The target was the bacterial sulfurtransferase TusA: MSYSVKKVLDLRGVECPMNIIIAKKELEKLSRGDVVKIIVDFPAAKEDVPRSLQRDGHKILSITDLRDFTEIFVQV

The starting binder was a nanobody, numbered sequentially along its chain: QVQLVESGGGLVQAEGSLRLSCLVSGDTISDNTIGWYRQAPGKQREFVARIVDDILIQYADSVRGRFTISKDNSKKTLYLQMGSLQPEDTAVYYCRLISNREYWGQGTQVTVSS

In silico complex, binder last:
Amino acid sequence: MSYSVKKVLDLRGVECPMNIIIAKKELEKLSRGDVVKIIVDFPAAKEDVPRSLQRDGHKILSITDLRDFTEIFVQV
Amino acid sequence: QVQLVESGGGLVQAEGSLRLSCLVSGDTISDNTIGWYRQAPGKQREFVARIVDDILIQYADSVRGRFTISKDNSKKTLYLQMGSLQPEDTAVYYCRLISNREYWGQGTQVTVSS
């Protein structure tokens, strides 16, 4: 349930495709095994961001929908 | 230990200018998200401006065109240049760093008189 997070990417207010672009660039700077918490609020982002990161070979650890935003935990 | 210390607040007349600084110790600001929030009396804390991982600068609509956010990574200092200040900009301004977790400063008071 709780992860040791290397980095938090707060992408609320960032629309596609910039949210995906930023997420991919920041994950490229990290080491395999690092855990990143990504926060998004646009409806499309909660589906598109994890799908795109998974396509790049990152592991989606969890996706949690909260009232006003979604938290996505990703392992590089 | 990560610390954020804001400075540069004060009393200024409407249409005036003010520059805020936020010194970060215990972490870097170059690969992180860092920004400014503010809280007016009796209101919720609101977003003002931020720099997302050296890639994107975002502003709240209410300050766009009047405020300019910038930073100096080597000095670990974030800046907010505030121009065309109005009484409704009166608030405590907070620095926020997002790295492995969220960190906040103690805030600096900005008061704009008419």

All structures and effects on binding described here came from computation, not experiment.

The first step made the substitutions V52W+I55L+R96V+S99M. In the binder's CDR2, Val52 and Ile55 rested on the target's Ile22, with Ile55 also reaching Lys25. In CDR3, Arg96 formed a salt bridge with the target's Asp10, and Ser99 hydrogen-bonded to Val8, backbone to backbone. Introducing the set was predicted to lower binding. The variant could not be placed reliably; tryptophan may have been too bulky against the target's helix, but no single cause could be identified.

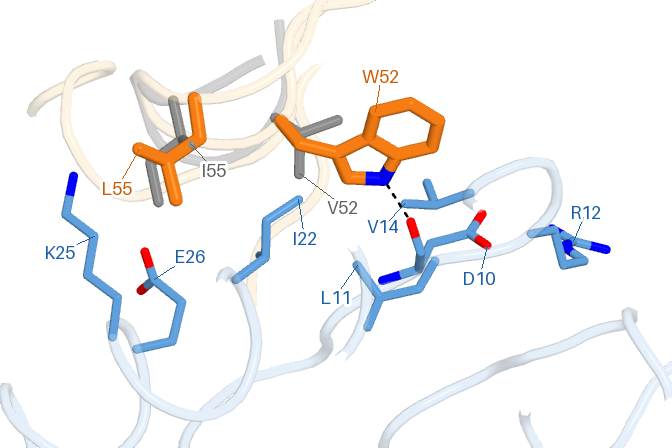
V52W and I55L near the target's Val14, Ile22, Lys25 and Glu26, with old side chains in gray, new ones in orange and target residues in blue. Each close-up shows one of several predicted models, with close polar atoms joined by dashes; the text counts only contacts that most of the models share.

The second step, again from the starting design, applied I55K to the isoleucine lying against the target's Ile22 and Lys25. With lysine there, predicted affinity fell sharply, and no dependable complex emerged. A positive charge beside Lys25, in place of a branched hydrocarbon covering Ile22, was probably a poor match.

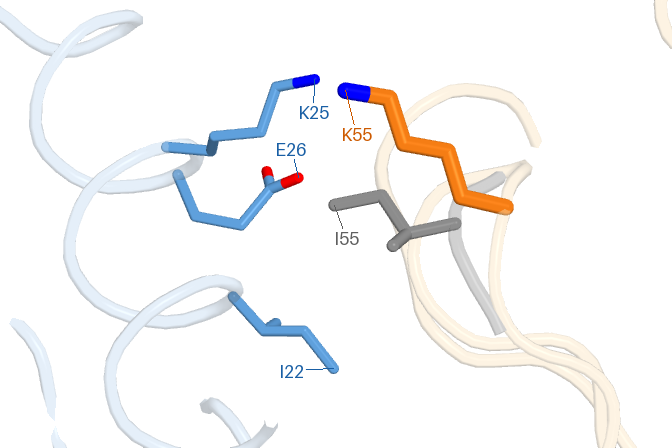
I55K laid onto the earlier design's pose, beside the target's Ile22, Lys25 and Glu26.

Next came D53K+I55R+L56F+N100F. The binder's Asp53 paired with the target's Lys7 while lying against the like-charged Glu26. Ile55 and Leu56 shared Ile22, Leu56 also met Val14, and Asn100 in CDR3 only grazed the stretch from Val5 to Val8. The result was a steep decline in modelled binding. The binder's position became uncertain, plausibly because the new positive charges faced the target's Lys7 and Lys25, although either phenylalanine could have contributed.

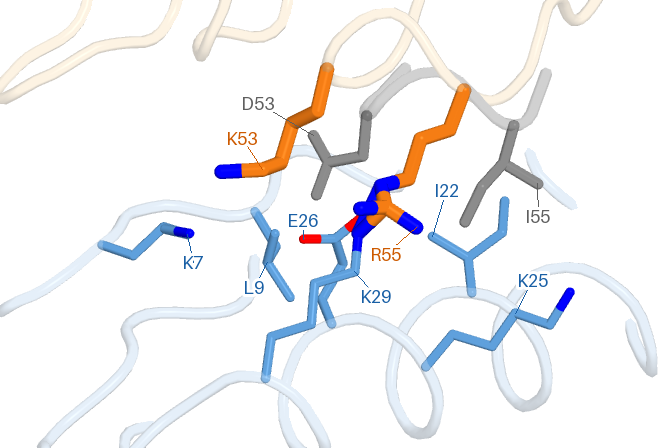
D53K and I55R near the target's Lys7, Ile22, Lys25, Glu26 and Lys29.

The fourth step tested R96H alone. The binder's Arg96 bridged to the target's Asp10 but also sat close to its Arg12. In this mutant, predicted binding was enhanced. His96 kept no steady contact with the target, while the binder's Gln58 gained a hydrogen bond to the Arg12 backbone. Relief of repulsion between the arginines may have outweighed the lost salt bridge, particularly as the binder's Arg50 already paired with Asp10. R96H was carried forward as the running best.

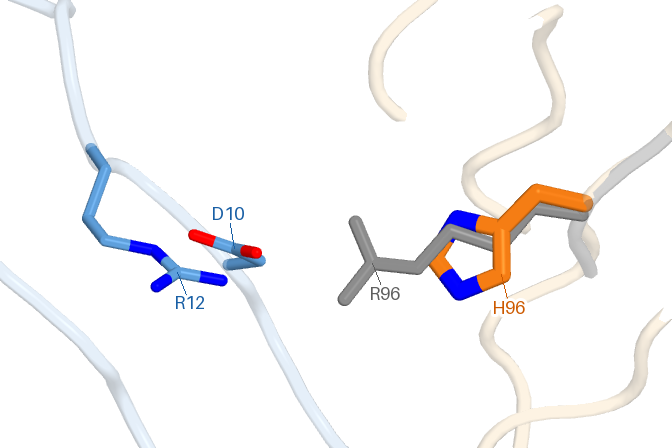
R96H beside the target's Asp10 and Arg12.

The substitution I98V then shortened a CDR3 side chain that lay on Val8 and Asp10 of the target's strand. The variant showed essentially unchanged computed binding. Valine still covered Val8, though it no longer reached Asp10, suggesting that isoleucine's extra carbon added little. The running best remained the R96H design.

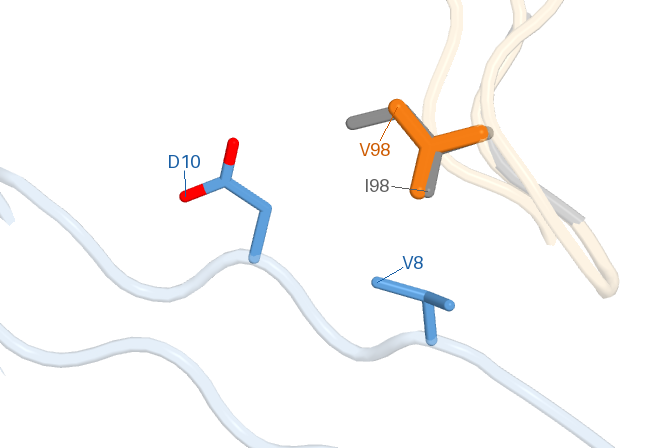
I98V against the target's Val8 and Asp10.

The sixth step combined S30E+D31G+Q58M+I98V. In CDR1, Ser30 had no lasting contact, whereas Asp31 hydrogen-bonded through its backbone to the target's Lys7, paired with Lys29 and lay near Glu26. Gln58 in CDR2 bonded to the backbone of Arg12 and Gly13, and Ile98 rested on Val8 and Asp10. Introducing these substitutions was predicted to raise binding.

Gly31 kept the backbone bond while shedding both the attraction to Lys29 and the repulsion from Glu26. Met58 traded hydrogen bonds for packing against Gly13 and Val14 in the target's loop, Val98 touched both Val8 and Asp10, and Glu30 stayed clear. Nonpolar cover of the loop and less crowding of negative charge were plausible but inseparable explanations. All four substitutions entered the running best.

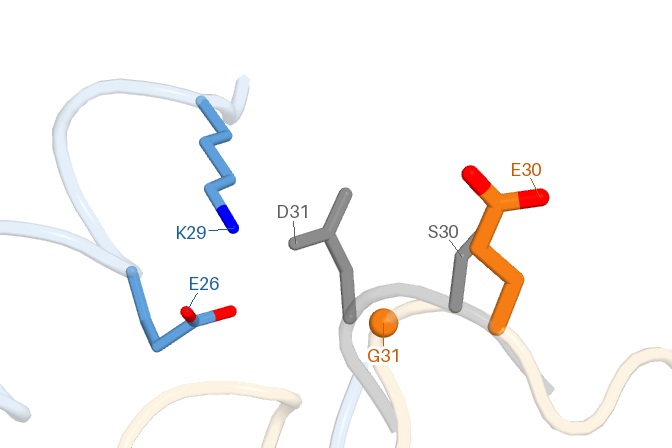
D31G and S30E shown with the target's Glu26 and Lys29.

The seventh step, G31D+N32E+D53S+V98I, included two reversions. The target's Lys7 was then held by the binder's Gly31 backbone, an Asn32 hydrogen bond and the Asp53 salt bridge, while Val98 lay on Val8 and Asp10. With these substitutions, expected affinity fell. Glu32 now paired with Lys7, Ser53 touched only Glu26, and Asp31 and Ile98 resumed their earlier contacts. Moving the salt bridge may have been an unequal exchange, or the returning charge near Glu26 may have been costly.

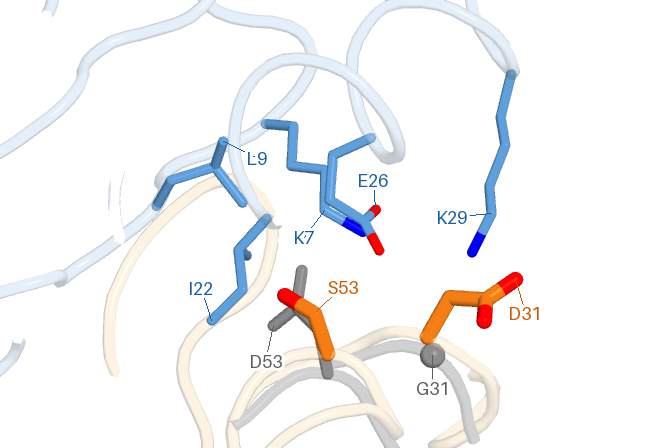
D53S and G31D near the target's Lys7, Ile22, Glu26 and Lys29.

The following step applied R50W+D53W+M58P+R101G to the same running best. Arg50 in CDR2 paired with the target's Asp10 and hydrogen-bonded to the backbone of Asp10 and Arg12. Asp53 bridged to Lys7, Met58 covered Gly13 and Val14, and Arg101 in CDR3 merely brushed Val8. What followed was a large decline in predicted binding. No trustworthy pose was obtained, perhaps because bulky, uncharged rings had replaced both salt-bridging residues and proline had constrained the backbone.

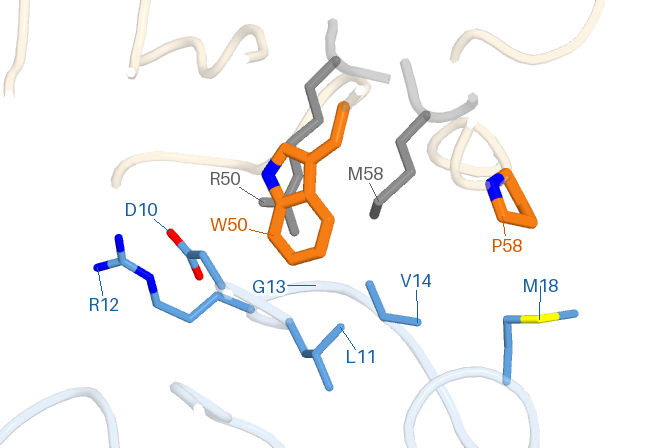
R50W and M58P near the target's Asp10, Arg12, Gly13, Val14 and Met18.

In the ninth step, D53P+V98R replaced the binder's aspartate paired with the target's Lys7 and the valine resting on Val8 and Asp10. Modelled binding was greatly diminished in this mutant, and its placement was unreliable. Proline could not supply the salt bridge, and a long, charged arginine may have fitted badly where a compact side chain had sat against the strand.

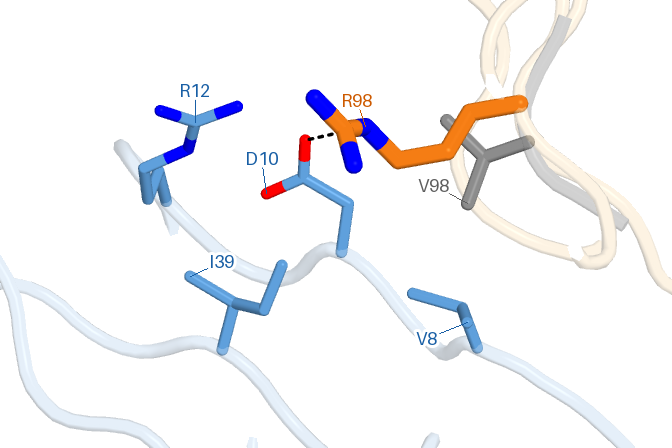
V98R near the target's Val8, Asp10, Arg12 and Ile39.

The tenth step, N100Y, altered a binder residue that only skimmed the target from Val5 to Val8. The variant showed reduced computed binding. Tyrosine touched the same stretch just as lightly, so the contacts did not explain the loss.

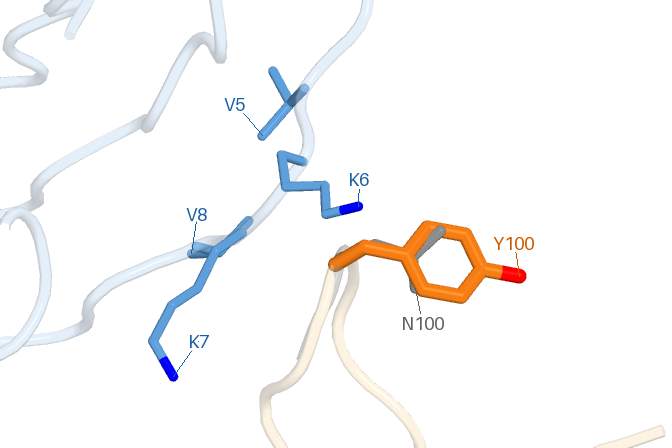
N100Y alongside the target's Val5, Lys6, Lys7 and Val8.

The pair I55T+N100I changed that peripheral asparagine together with the binder's Ile55, which in the running best lay on the target's Ile22. Introducing both was predicted to lower binding. Thr55 still met Ile22 and added a hydrogen bond to Lys25, Ile100 remained marginal, and the binder's Asn32 lost its bond to Lys7. A smaller, more polar residue may have covered Ile22 less well, though the cost could also have come from position 100.

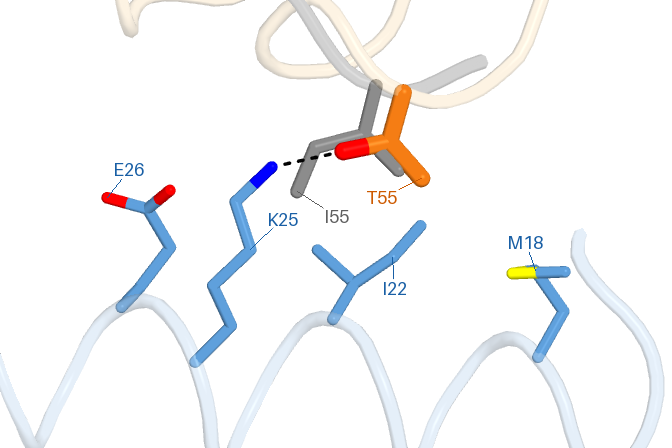
I55T beside the target's Met18, Ile22, Lys25 and Glu26.

The twelfth step, N100Q, lengthened the binder's amide side chain at its glancing contact with the target's Val5 to Val8. With glutamine, predicted affinity held roughly steady, and the substitution was not kept. The contact stayed faint. The bond from the binder's Asn32 to Lys7 disappeared here too, suggesting that its loss alone mattered little.

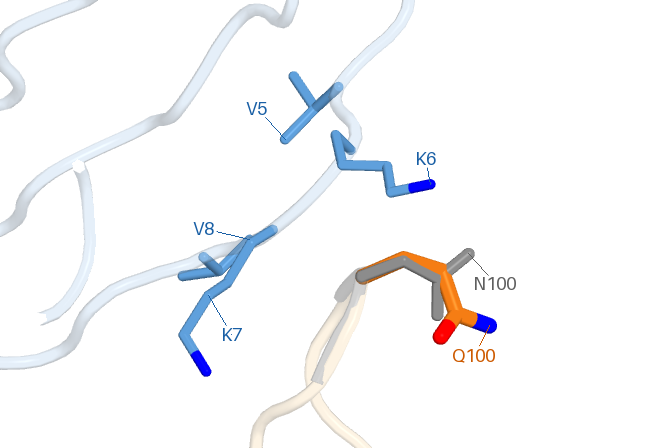
N100Q alongside the target's Val5, Lys6, Lys7 and Val8.

The next step made N32Q+R50S+S99N+R101H. The binder's Asn32 bonded to the target's Lys7, Arg50 held Asp10 and the Arg12 backbone, Ser99 paired with the Val8 backbone, and Arg101 lightly touched Val8. Together, the substitutions brought a severe decline in modelled binding.

The nanobody moved to a different pose, in which His101 hydrogen-bonded to the target's Arg67 and Asp68, Ser50 grazed Phe73, Asn99 grazed Leu66, and Gln32 had no stable partner. Serine was too short and lacked the charge to replace Arg50, which may have helped release the original site.

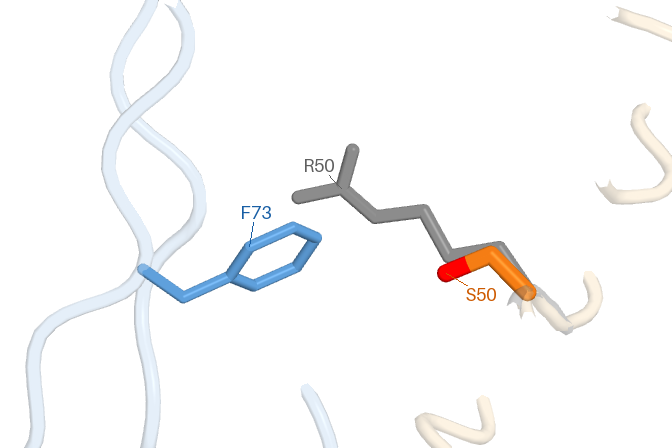
R50S near the target's Phe73, with the earlier binder superimposed on the variant's pose.

The fourteenth step was N100Y+E102Q. Besides the lightly engaged Asn100, it replaced Glu102 in CDR3, which formed a salt bridge with the target's Arg12 despite lying near Asp10. Predicted binding was heavily diminished, and no pose could be assigned with confidence. Because N100Y alone had cost less in the same background, the additional loss pointed to E102Q, probably through removal of the charge that paired with Arg12.

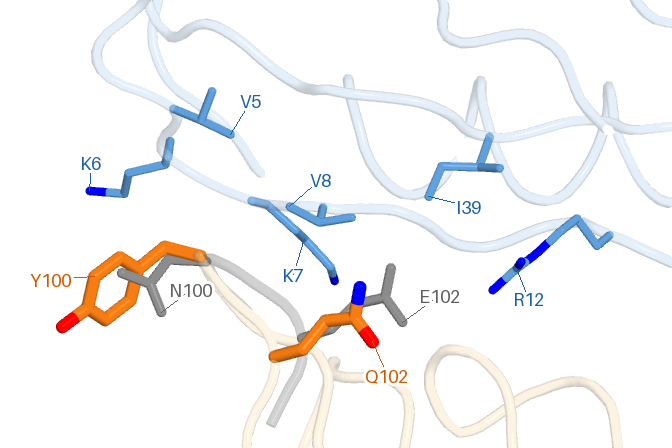
N100Y and E102Q near the target's Val5 to Val8, Arg12 and Ile39.

The conservative pair R50K+S99T followed, altering the binder's partner for the target's Asp10 and Arg12 and the residue bonded to the Val8 backbone. The variant showed improved computed binding. Lys50 preserved the salt bridge and the hydrogen bonds to the target's backbone, and Thr99 preserved the bond to Val8. The nearly unchanged contacts did not account for the gain, although threonine's preference for an extended backbone might have helped. Both substitutions joined the running best.

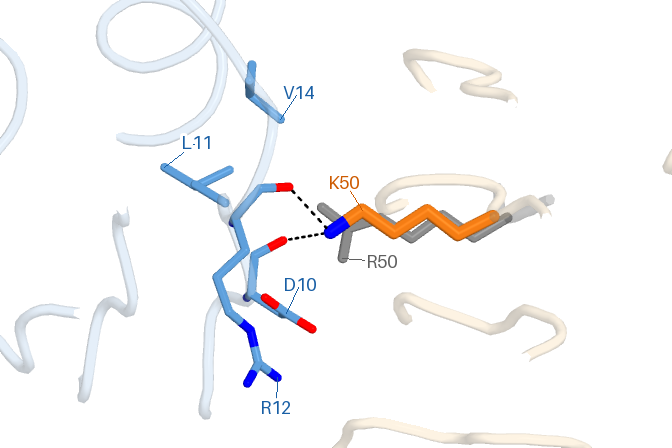
R50K near the target's Asp10, Leu11, Arg12 and Val14.

The sixteenth step applied D53G+N100K to that design, replacing the aspartate between the target's Lys7 and Glu26 and the asparagine skimming Val5 to Val8. Introducing them was predicted to lower binding substantially.

Gly53 made only faint contact with Ile22 and Glu26, and Lys100 remained peripheral. Elsewhere in the binder, Asn32 lost its bond to Lys7, and Lys50 lost both its salt bridge and its hydrogen bond to Asp10, which Thr33 now engaged. Removing the acid beside Lys7, while adding a positive charge near Lys6, may have disturbed the wider polar network.

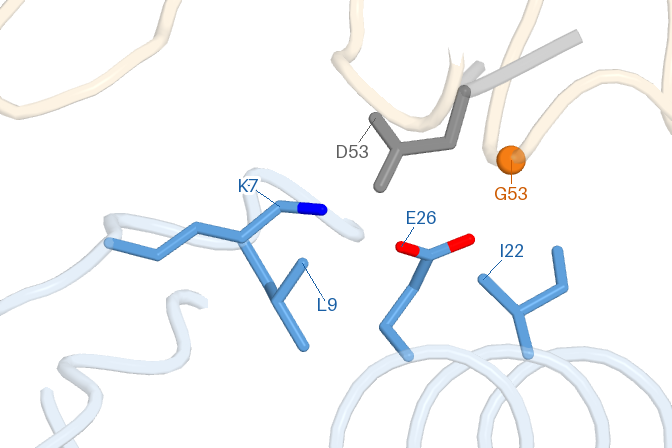
D53G near the target's Lys7, Leu9, Ile22 and Glu26.

The best design overall carried S30E+D31G+R50K+Q58M+R96H+I98V+S99T. It had a confidently modelled interface and far better predicted binding than the starting nanobody. Its sequence was: QVQLVESGGGLVQAEGSLRLSCLVSGDTIEGNTIGWYRQAPGKQREFVAKIVDDILIMYADSVRGRFTISKDNSKKTLYLQMGSLQPEDTAVYYCHLVTNREYWGQGTQVTVSS

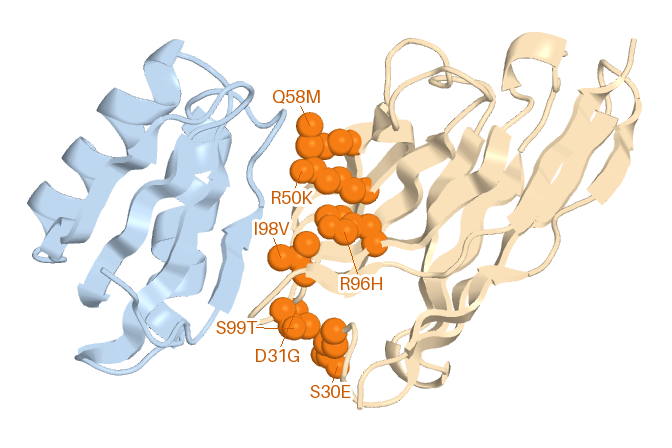
The whole final complex, with the target in pale blue, the binder in pale orange and side chains differing from the start as orange spheres.

Taken together, the predictions favored a binder that met the target's charges selectively: lysine or arginine at position 50 for Asp10, aspartate at 53 for Lys7, and glutamate at 102 for Arg12. Every variant lacking one of these charges fared worse, although each also carried other substitutions. The predictions further favored moderately sized nonpolar side chains, with Val52, Ile55 and Leu56 over the target's Ile22, Leu56 and Met58 at its Gly13–Val14 loop, and valine or isoleucine at 98 against Val8. Backbone hydrogen bonds from the binder's Gly31 to Lys7 and Thr99 to Val8 completed the hold on the strand.

The features to avoid, by the same predictions, were a positive charge at binder position 55 near Lys25, arginine at 96 near Arg12, and tyrosine at 100, where no replacement brought an evident gain. Tryptophan or proline in CDR2 and arginine at 98 were also suspect, but appeared only in combinations. Salt bridges from positions 31 and 96, each made beside a like charge on the target, were dispensable in the models.